# Fitting a nanobody to a winged helix-turn-helix regulator

A histidine on one helix of the target, a bacterial winged helix-turn-helix transcriptional regulator, lies at the center of this site. The starting nanobody surrounds it with both loop and framework residues.

Target sequence: MTTKATHSNLDHTLMALADPTRRAILQRLFHGEARVTELAQPFDMSLNAVSKHIRMLERAHLVRRRRSGREHFLSFNPRPFDEAASWLETQRAFWASRLDDLDALLRAEDGAAPKPPVGKRKGRARASR

Starting nanobody: QVQLVESGGGLVQAGGSLRLSCAASGYTSSILTEGWYRQAPGKERELVAGIEVEGGITYYADSVKGRFTISRDNAKNTVYLQMNSLKPEDTAVYYCAAIVLSGSLRKYWGQGTQVTVSS

In silico complex, binder last:
Amino acid sequence: MTTKATHSNLDHTLMALADPTRRAILQRLFHGEARVTELAQPFDMSLNAVSKHIRMLERAHLVRRRRSGREHFLSFNPRPFDEAASWLETQRAFWASRLDDLDALLRAEDGAAPKPPVGKRKGRARASR
Amino acid sequence: QVQLVESGGGLVQAGGSLRLSCAASGYTSSILTEGWYRQAPGKERELVAGIEVEGGITYYADSVKGRFTISRDNAKNTVYLQMNSLKPEDTAVYYCAAIVLSGSLRKYWGQGTQVTVSS
């Protein structure tokens, strides 16, 4: 089982995605590969600053680099992104199921037997139920 | 399941303008980014402009910067391409695309709309 490598990569992926510039770079790359200069164009920052963001994406394995002659092309690697998305969906589905269970419980209590008499309930053990 | 329908193409003289629209329907809440692509005869399809749904950041091919503007009306789930100062080289079929996250990333395409720029 490669659980340790998966956990480390998930942490890098989530950290890489926690920045709006890096998310915008990825979304451009969802449309196809691009040179660094193309990725930098929508941002009011230096090429060096954009390159730092790209290196963070490369460390998370979200971006791959391909050299063609003198040019470096960056492309999106969907695997760590899909793994993070799957993890988040699993957490969402778990909590949705817990809320459904709670809602069913509350509706069953609304339709339950008459309320106990006002003013008198001993602790758990004496009130045979 | 996202459906994309383009409109607004046609014939226009050089120097003129057109506005393309792409209406998205179906499971639109998971669209991350949309773009306009074009394909001229004998050429590969190329990204012309794209827009990030969350932050509104836009990106353009060098050949169209300053002439084309992409925008999105989030309430209508519609993306637009305003094309000004059109040139014969802009003649192509224009396609809308949406990148959707639904379990995995998927790309959906519209049917395309023809833009013809006459000299």

All structures and outcomes here are computed rather than measured, so read every effect on binding as a prediction. Residues are numbered sequentially along each chain, not by an antibody scheme.

The histidine is target H31, hydrogen-bonded to binder T33 and Y37. Nearby, target F30, F76 and F81 offer an aromatic surface to the binder's CDR3 loop. Each mutant alters the template, meaning the best nanobody so far, and its substitutions carry forward only if it improves on that template.

## 1. E to W at position 54

Binder E54, in CDR2, only grazes target R23. The mutant underperforms badly in silico and cannot be placed reliably on the target. Tryptophan may be too bulky here, and it removes a negative charge near the arginine.

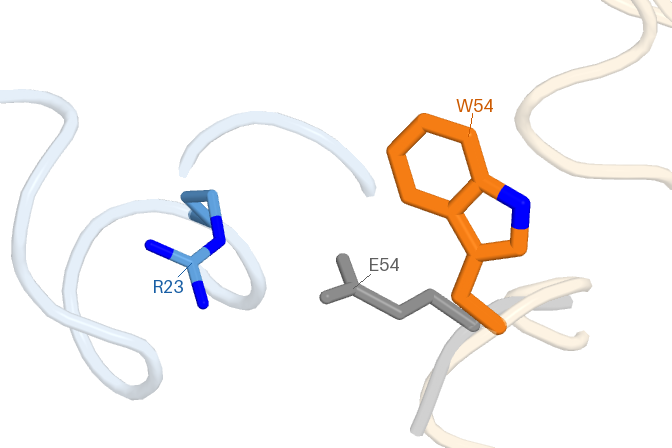
E to W at position 54 beside target R23, with the old side chain gray, the new one orange and the target blue. Each close-up shows one of several predicted models, with close polar atoms joined by dashes; the text counts only contacts that most of the models share.

## 2. T to L at position 33

In CDR1, T33 rests against target Q27, F30 and H31 and hydrogen-bonds to the histidine. The calculation strongly disfavors leucine and yields no dependable complex. A larger side chain without a hydroxyl probably crowds H31 while giving up the bond.

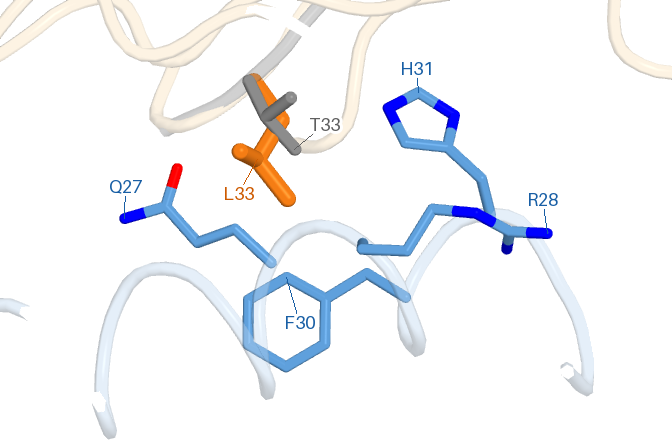
T to L at position 33, overlaid on the template's pose, with target Q27, R28, F30 and H31.

## 3. E to I at position 34, L to I at position 105

E34 in CDR1 barely reaches target H31, while L105 in CDR3 lies against target F30, F76 and F81. This mutant outperforms the template in silico and replaces it.

I34 remains marginal and I105 meets the same rings, although binder L101 loosens from target F81. Branching nearer the backbone may suit the aromatic patch, or shedding a charge may help; neither substitution can be credited alone.

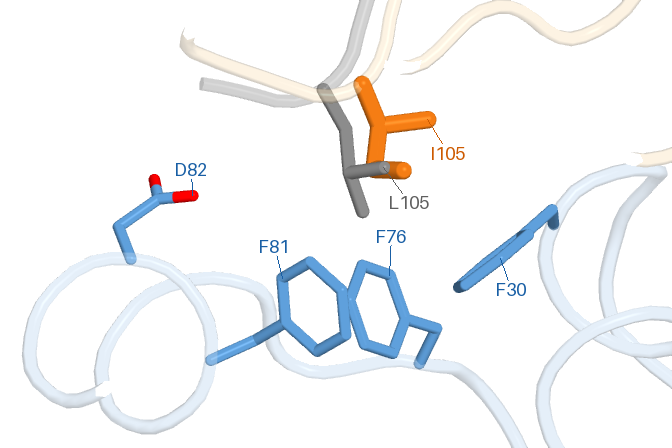
L to I at position 105, with target F30, F76, F81 and D82.

## 4. L to G at position 101

L101 in CDR3 now only brushes target F81. Glycine is disfavored by the calculation. It makes no lasting target contact, and its flexibility may loosen the loop that presents I105.

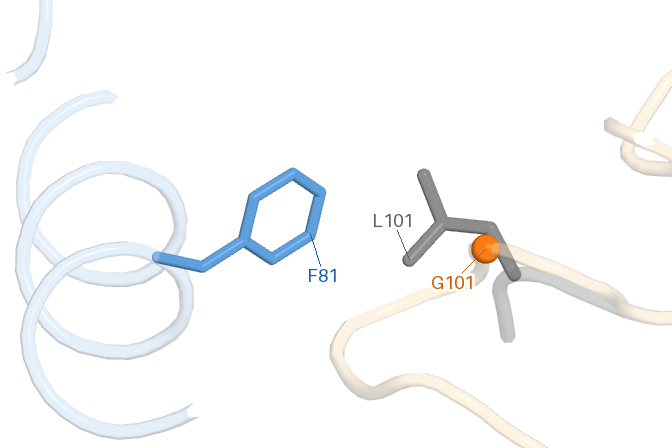
L to G at position 101, with target F81.

## 5. L to M at position 32

L32 in CDR1 leans on target F30. The prediction hardly changes, so leucine stays. Methionine reaches target Q27 as well as F30, and binder L101 regains target F81, showing that added contacts need not improve a design.

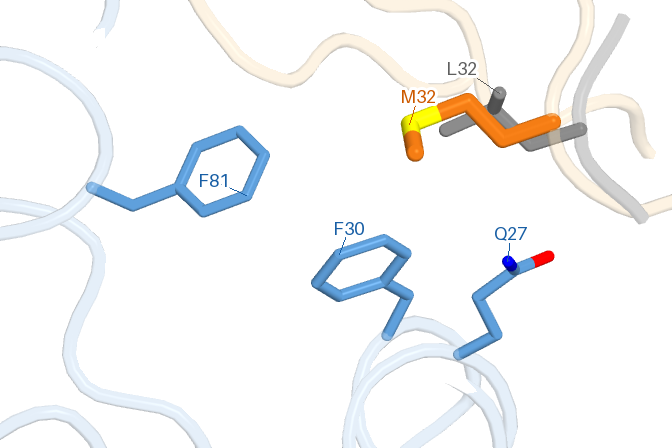
L to M at position 32, with target Q27, F30 and F81.

## 6. I to F at position 34, Y to Q at position 59

I34 sits at the fringe of target H31, whereas Y59 in CDR2 presses against target R28 and H31. The pair underperforms severely in silico, leaving no trustworthy binding geometry. Loss of the tyrosine ring is a plausible cause, but this mutant cannot separate the two effects.

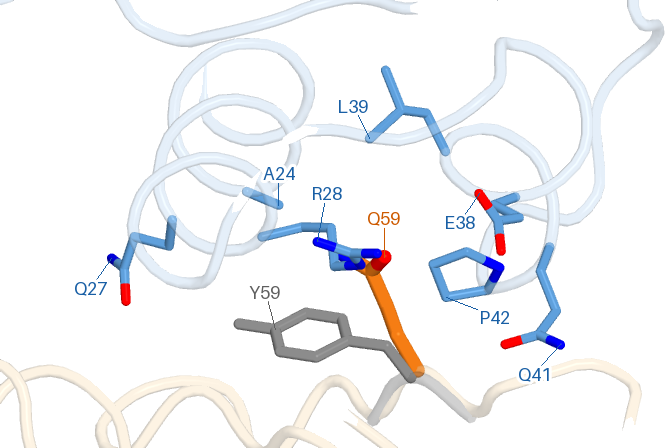
Y to Q at position 59, overlaid on the template's pose, with target residues including Q27, R28 and P42.

## 7. Y to L at position 59

Here Y59, the neighbor of target R28 and H31, changes alone. Leucine is heavily disfavored by the calculation, and the nanobody's placement becomes uncertain. Hydrophobicity is apparently not enough: arginine and histidine have flat groups that pack well against an aromatic ring.

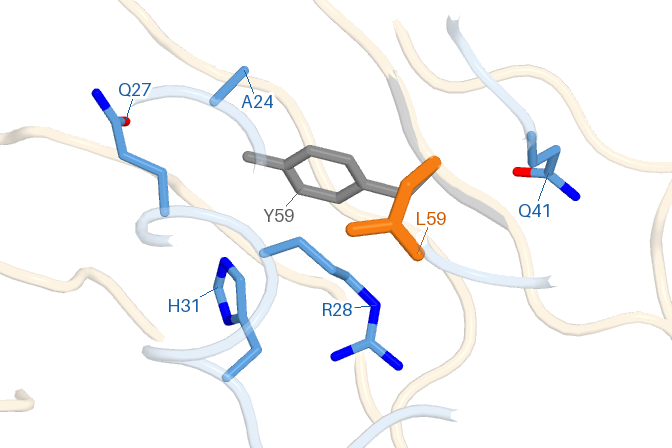
Y to L at position 59, overlaid on the template's pose, with target residues including R28 and H31.

## 8. T to H at position 33, I to H at position 105

T33 touches and hydrogen-bonds to target H31, and I105 contacts the target's phenylalanine patch. In silico, the mutant underperforms by a wide margin, with no convincing docked arrangement. Histidine could be too large at 33, too polar at 105, or both.

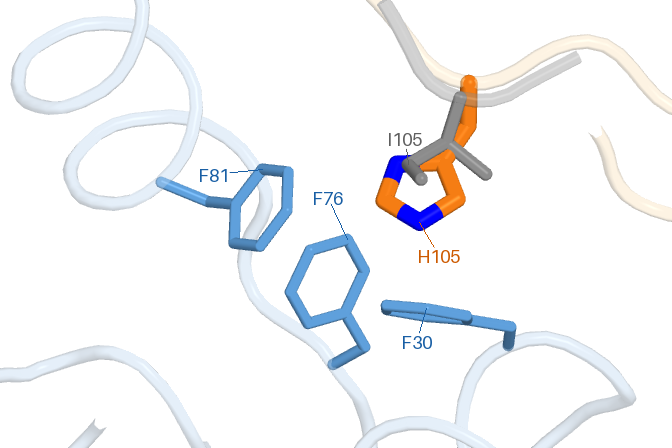
I to H at position 105, overlaid on the template's pose, with target F30, F76 and F81.

## 9. Y to W at position 59

Y59 still lies against target R28 and H31. The calculation favors tryptophan, which joins the template. W59 packs against target Q27, R28 and P42. Given the result with leucine, the likely advantage is a broad aromatic face spanning the helix and the nearby loop.

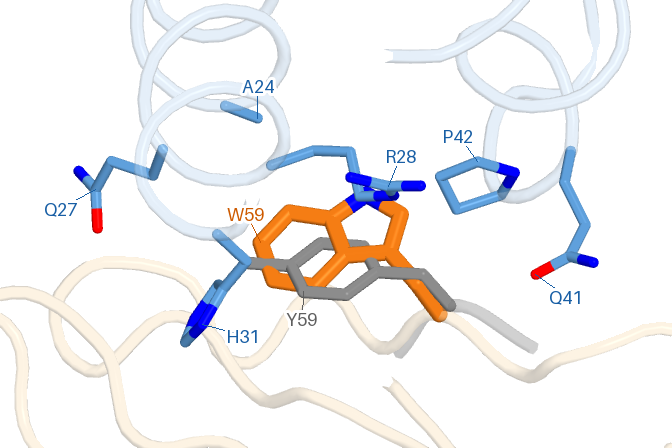
Y to W at position 59, with target residues including Q27, R28, H31 and P42.

## 10. T to S at position 33, I to M at position 99

T33 contacts target Q27 and bonds to H31, while I99 in CDR3 touches target F30 and H31. The mutant runs about level with the template in silico and is not kept.

S33 hydrogen-bonds to both Q27 and H31, and M99 retains isoleucine's partners. However, binder L32 loses target F30, and binder E52 loses a hydrogen bond to Q27. Gains and losses may cancel, and serine's tolerance suggests that a small hydroxyl side chain suits position 33.

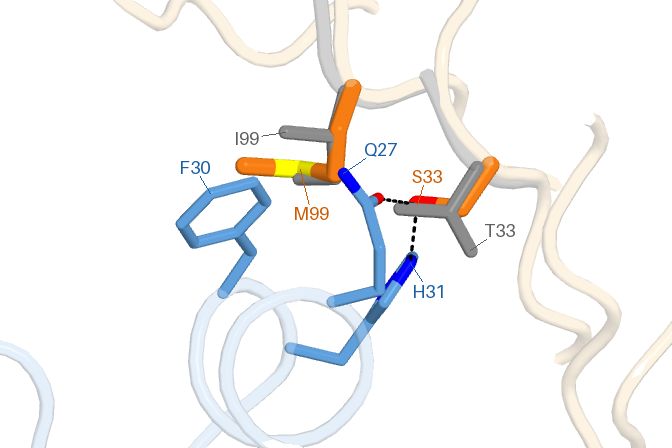
T to S at position 33 and I to M at position 99, with target Q27, F30 and H31.

## 11. E to R at position 52, E to D at position 54

In CDR2, E52 touches target A24 and hydrogen-bonds to Q27, and E54 now forms a salt bridge with target R23. The combination is sharply disfavored by the calculation, and no reliable pose emerges. Arginine may crowd the helix or repel R23, and aspartate may be too short for the bridge.

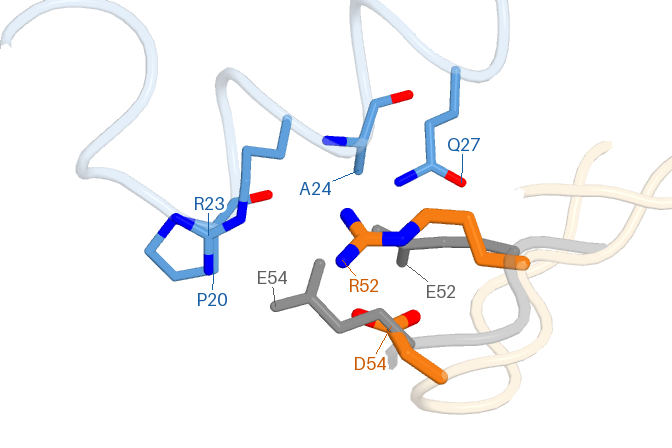
E to R at position 52 and E to D at position 54, overlaid on the template's pose, with target P20, R23, A24 and Q27.

## 12. G to L at position 35

G35 in CDR1 makes only glancing contact with target H31. Leucine greatly underperforms in silico, giving no credible complex. Glycine probably matters because its lack of a side chain leaves room for the histidine.

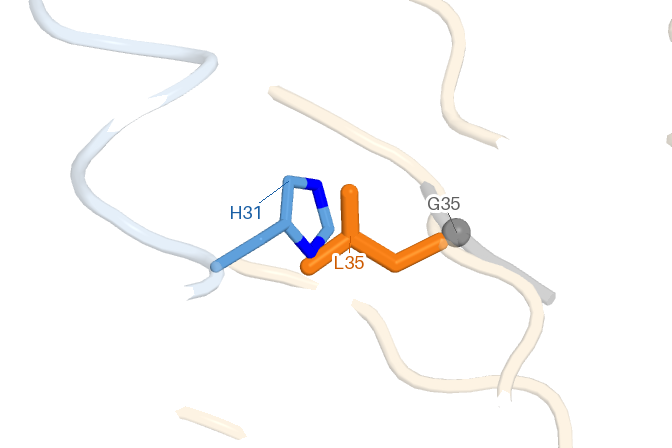
G to L at position 35, overlaid on the template's pose, with target H31.

## 13. I to W at position 34

I34 scarcely meets target H31. The calculation is indifferent to the substitution, and isoleucine remains. W34 has a backbone hydrogen bond with H31, while binder W59 loses target Q27. This tolerance of bulk points to position 59 as the likelier problem in mutant 6.

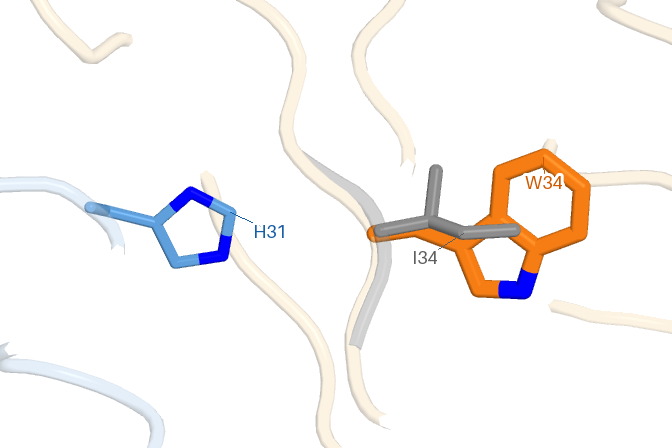
I to W at position 34, with target H31.

## 14. V to T at position 53, I to L at position 99

V53 in CDR2 skims target Q27, and I99 sits against target F30 and H31. Together the substitutions underperform in silico. Both new residues keep the same partners, so the contacts do not explain the decline.

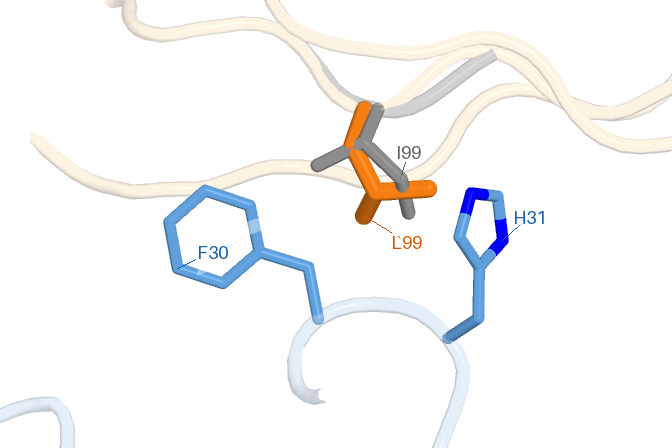
I to L at position 99, with target F30 and H31.

## 15. V to L at position 53

V53, at the edge of target Q27, now changes alone. Leucine is neither favored nor disfavored, so valine stays. L53 is just as peripheral, and binder E52 loses its contact with target A24 and its bond to Q27 at no evident cost.

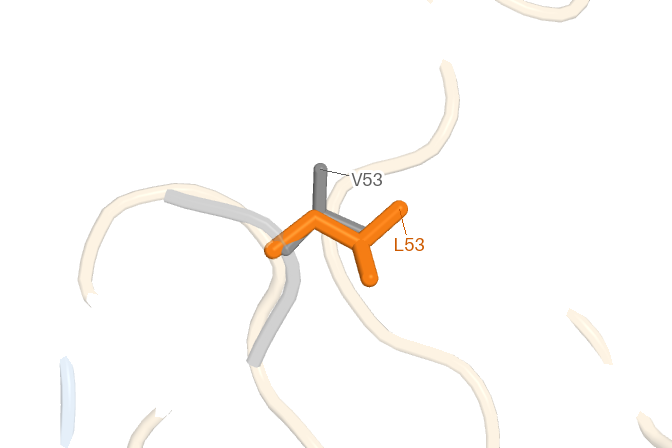
V to L at position 53, with no target residue close enough to draw.

## 16. E to Q at position 52

E52 lies against target A24 and Q27, hydrogen-bonding to the latter. Glutamine outperforms it in silico and is kept. Q52 retains the packing without that bond, so a neutral amide may simply be easier to bury here than a charged carboxylate.

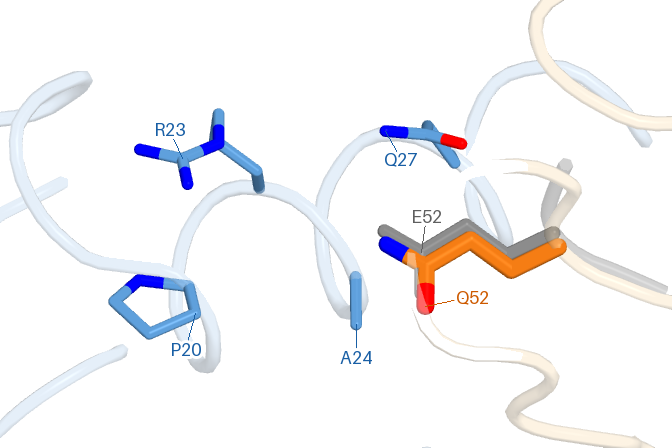
E to Q at position 52, with target P20, R23, A24 and Q27.

## The resulting design

Mutant 16 is the best overall and far outperforms the starting nanobody in silico. It carries E to I at position 34, E to Q at position 52, Y to W at position 59 and L to I at position 105, and its interface is predicted with confidence.

Final nanobody: QVQLVESGGGLVQAGGSLRLSCAASGYTSSILTIGWYRQAPGKERELVAGIQVEGGITWYADSVKGRFTISRDNAKNTVYLQMNSLKPEDTAVYYCAAIVLSGSIRKYWGQGTQVTVSS

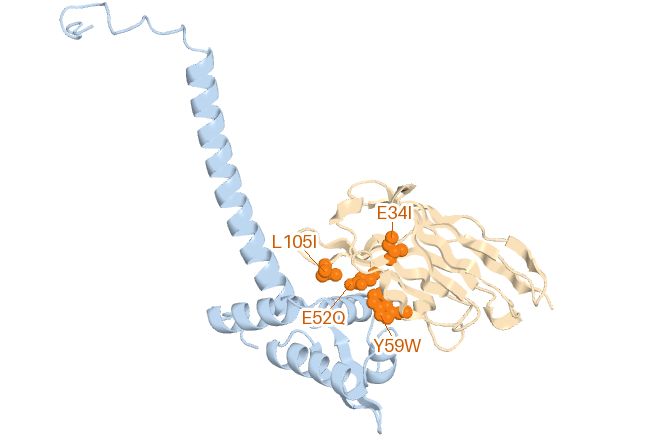
The final complex, with the target pale blue, the binder pale orange and side chains that differ from the start as orange spheres.

## What this target wants

Around target H31, the predictions favor a small hydroxyl side chain at binder position 33 and glycine at 35. Framework Y37 and L47 also contact the histidine, though neither is varied. Against the target's phenylalanines, the favored design presents aliphatic L32, I99, L101 and I105.

In CDR2, the predictions favor a large aromatic at 59, neutral glutamine at 52, and glutamate at 54 facing target R23. Positions 34 and 53 each tolerate a larger hydrophobic residue. The calculation argues against bulky replacements at 33, 35 or 54, against removing the ring at 59, and against glycine at 101.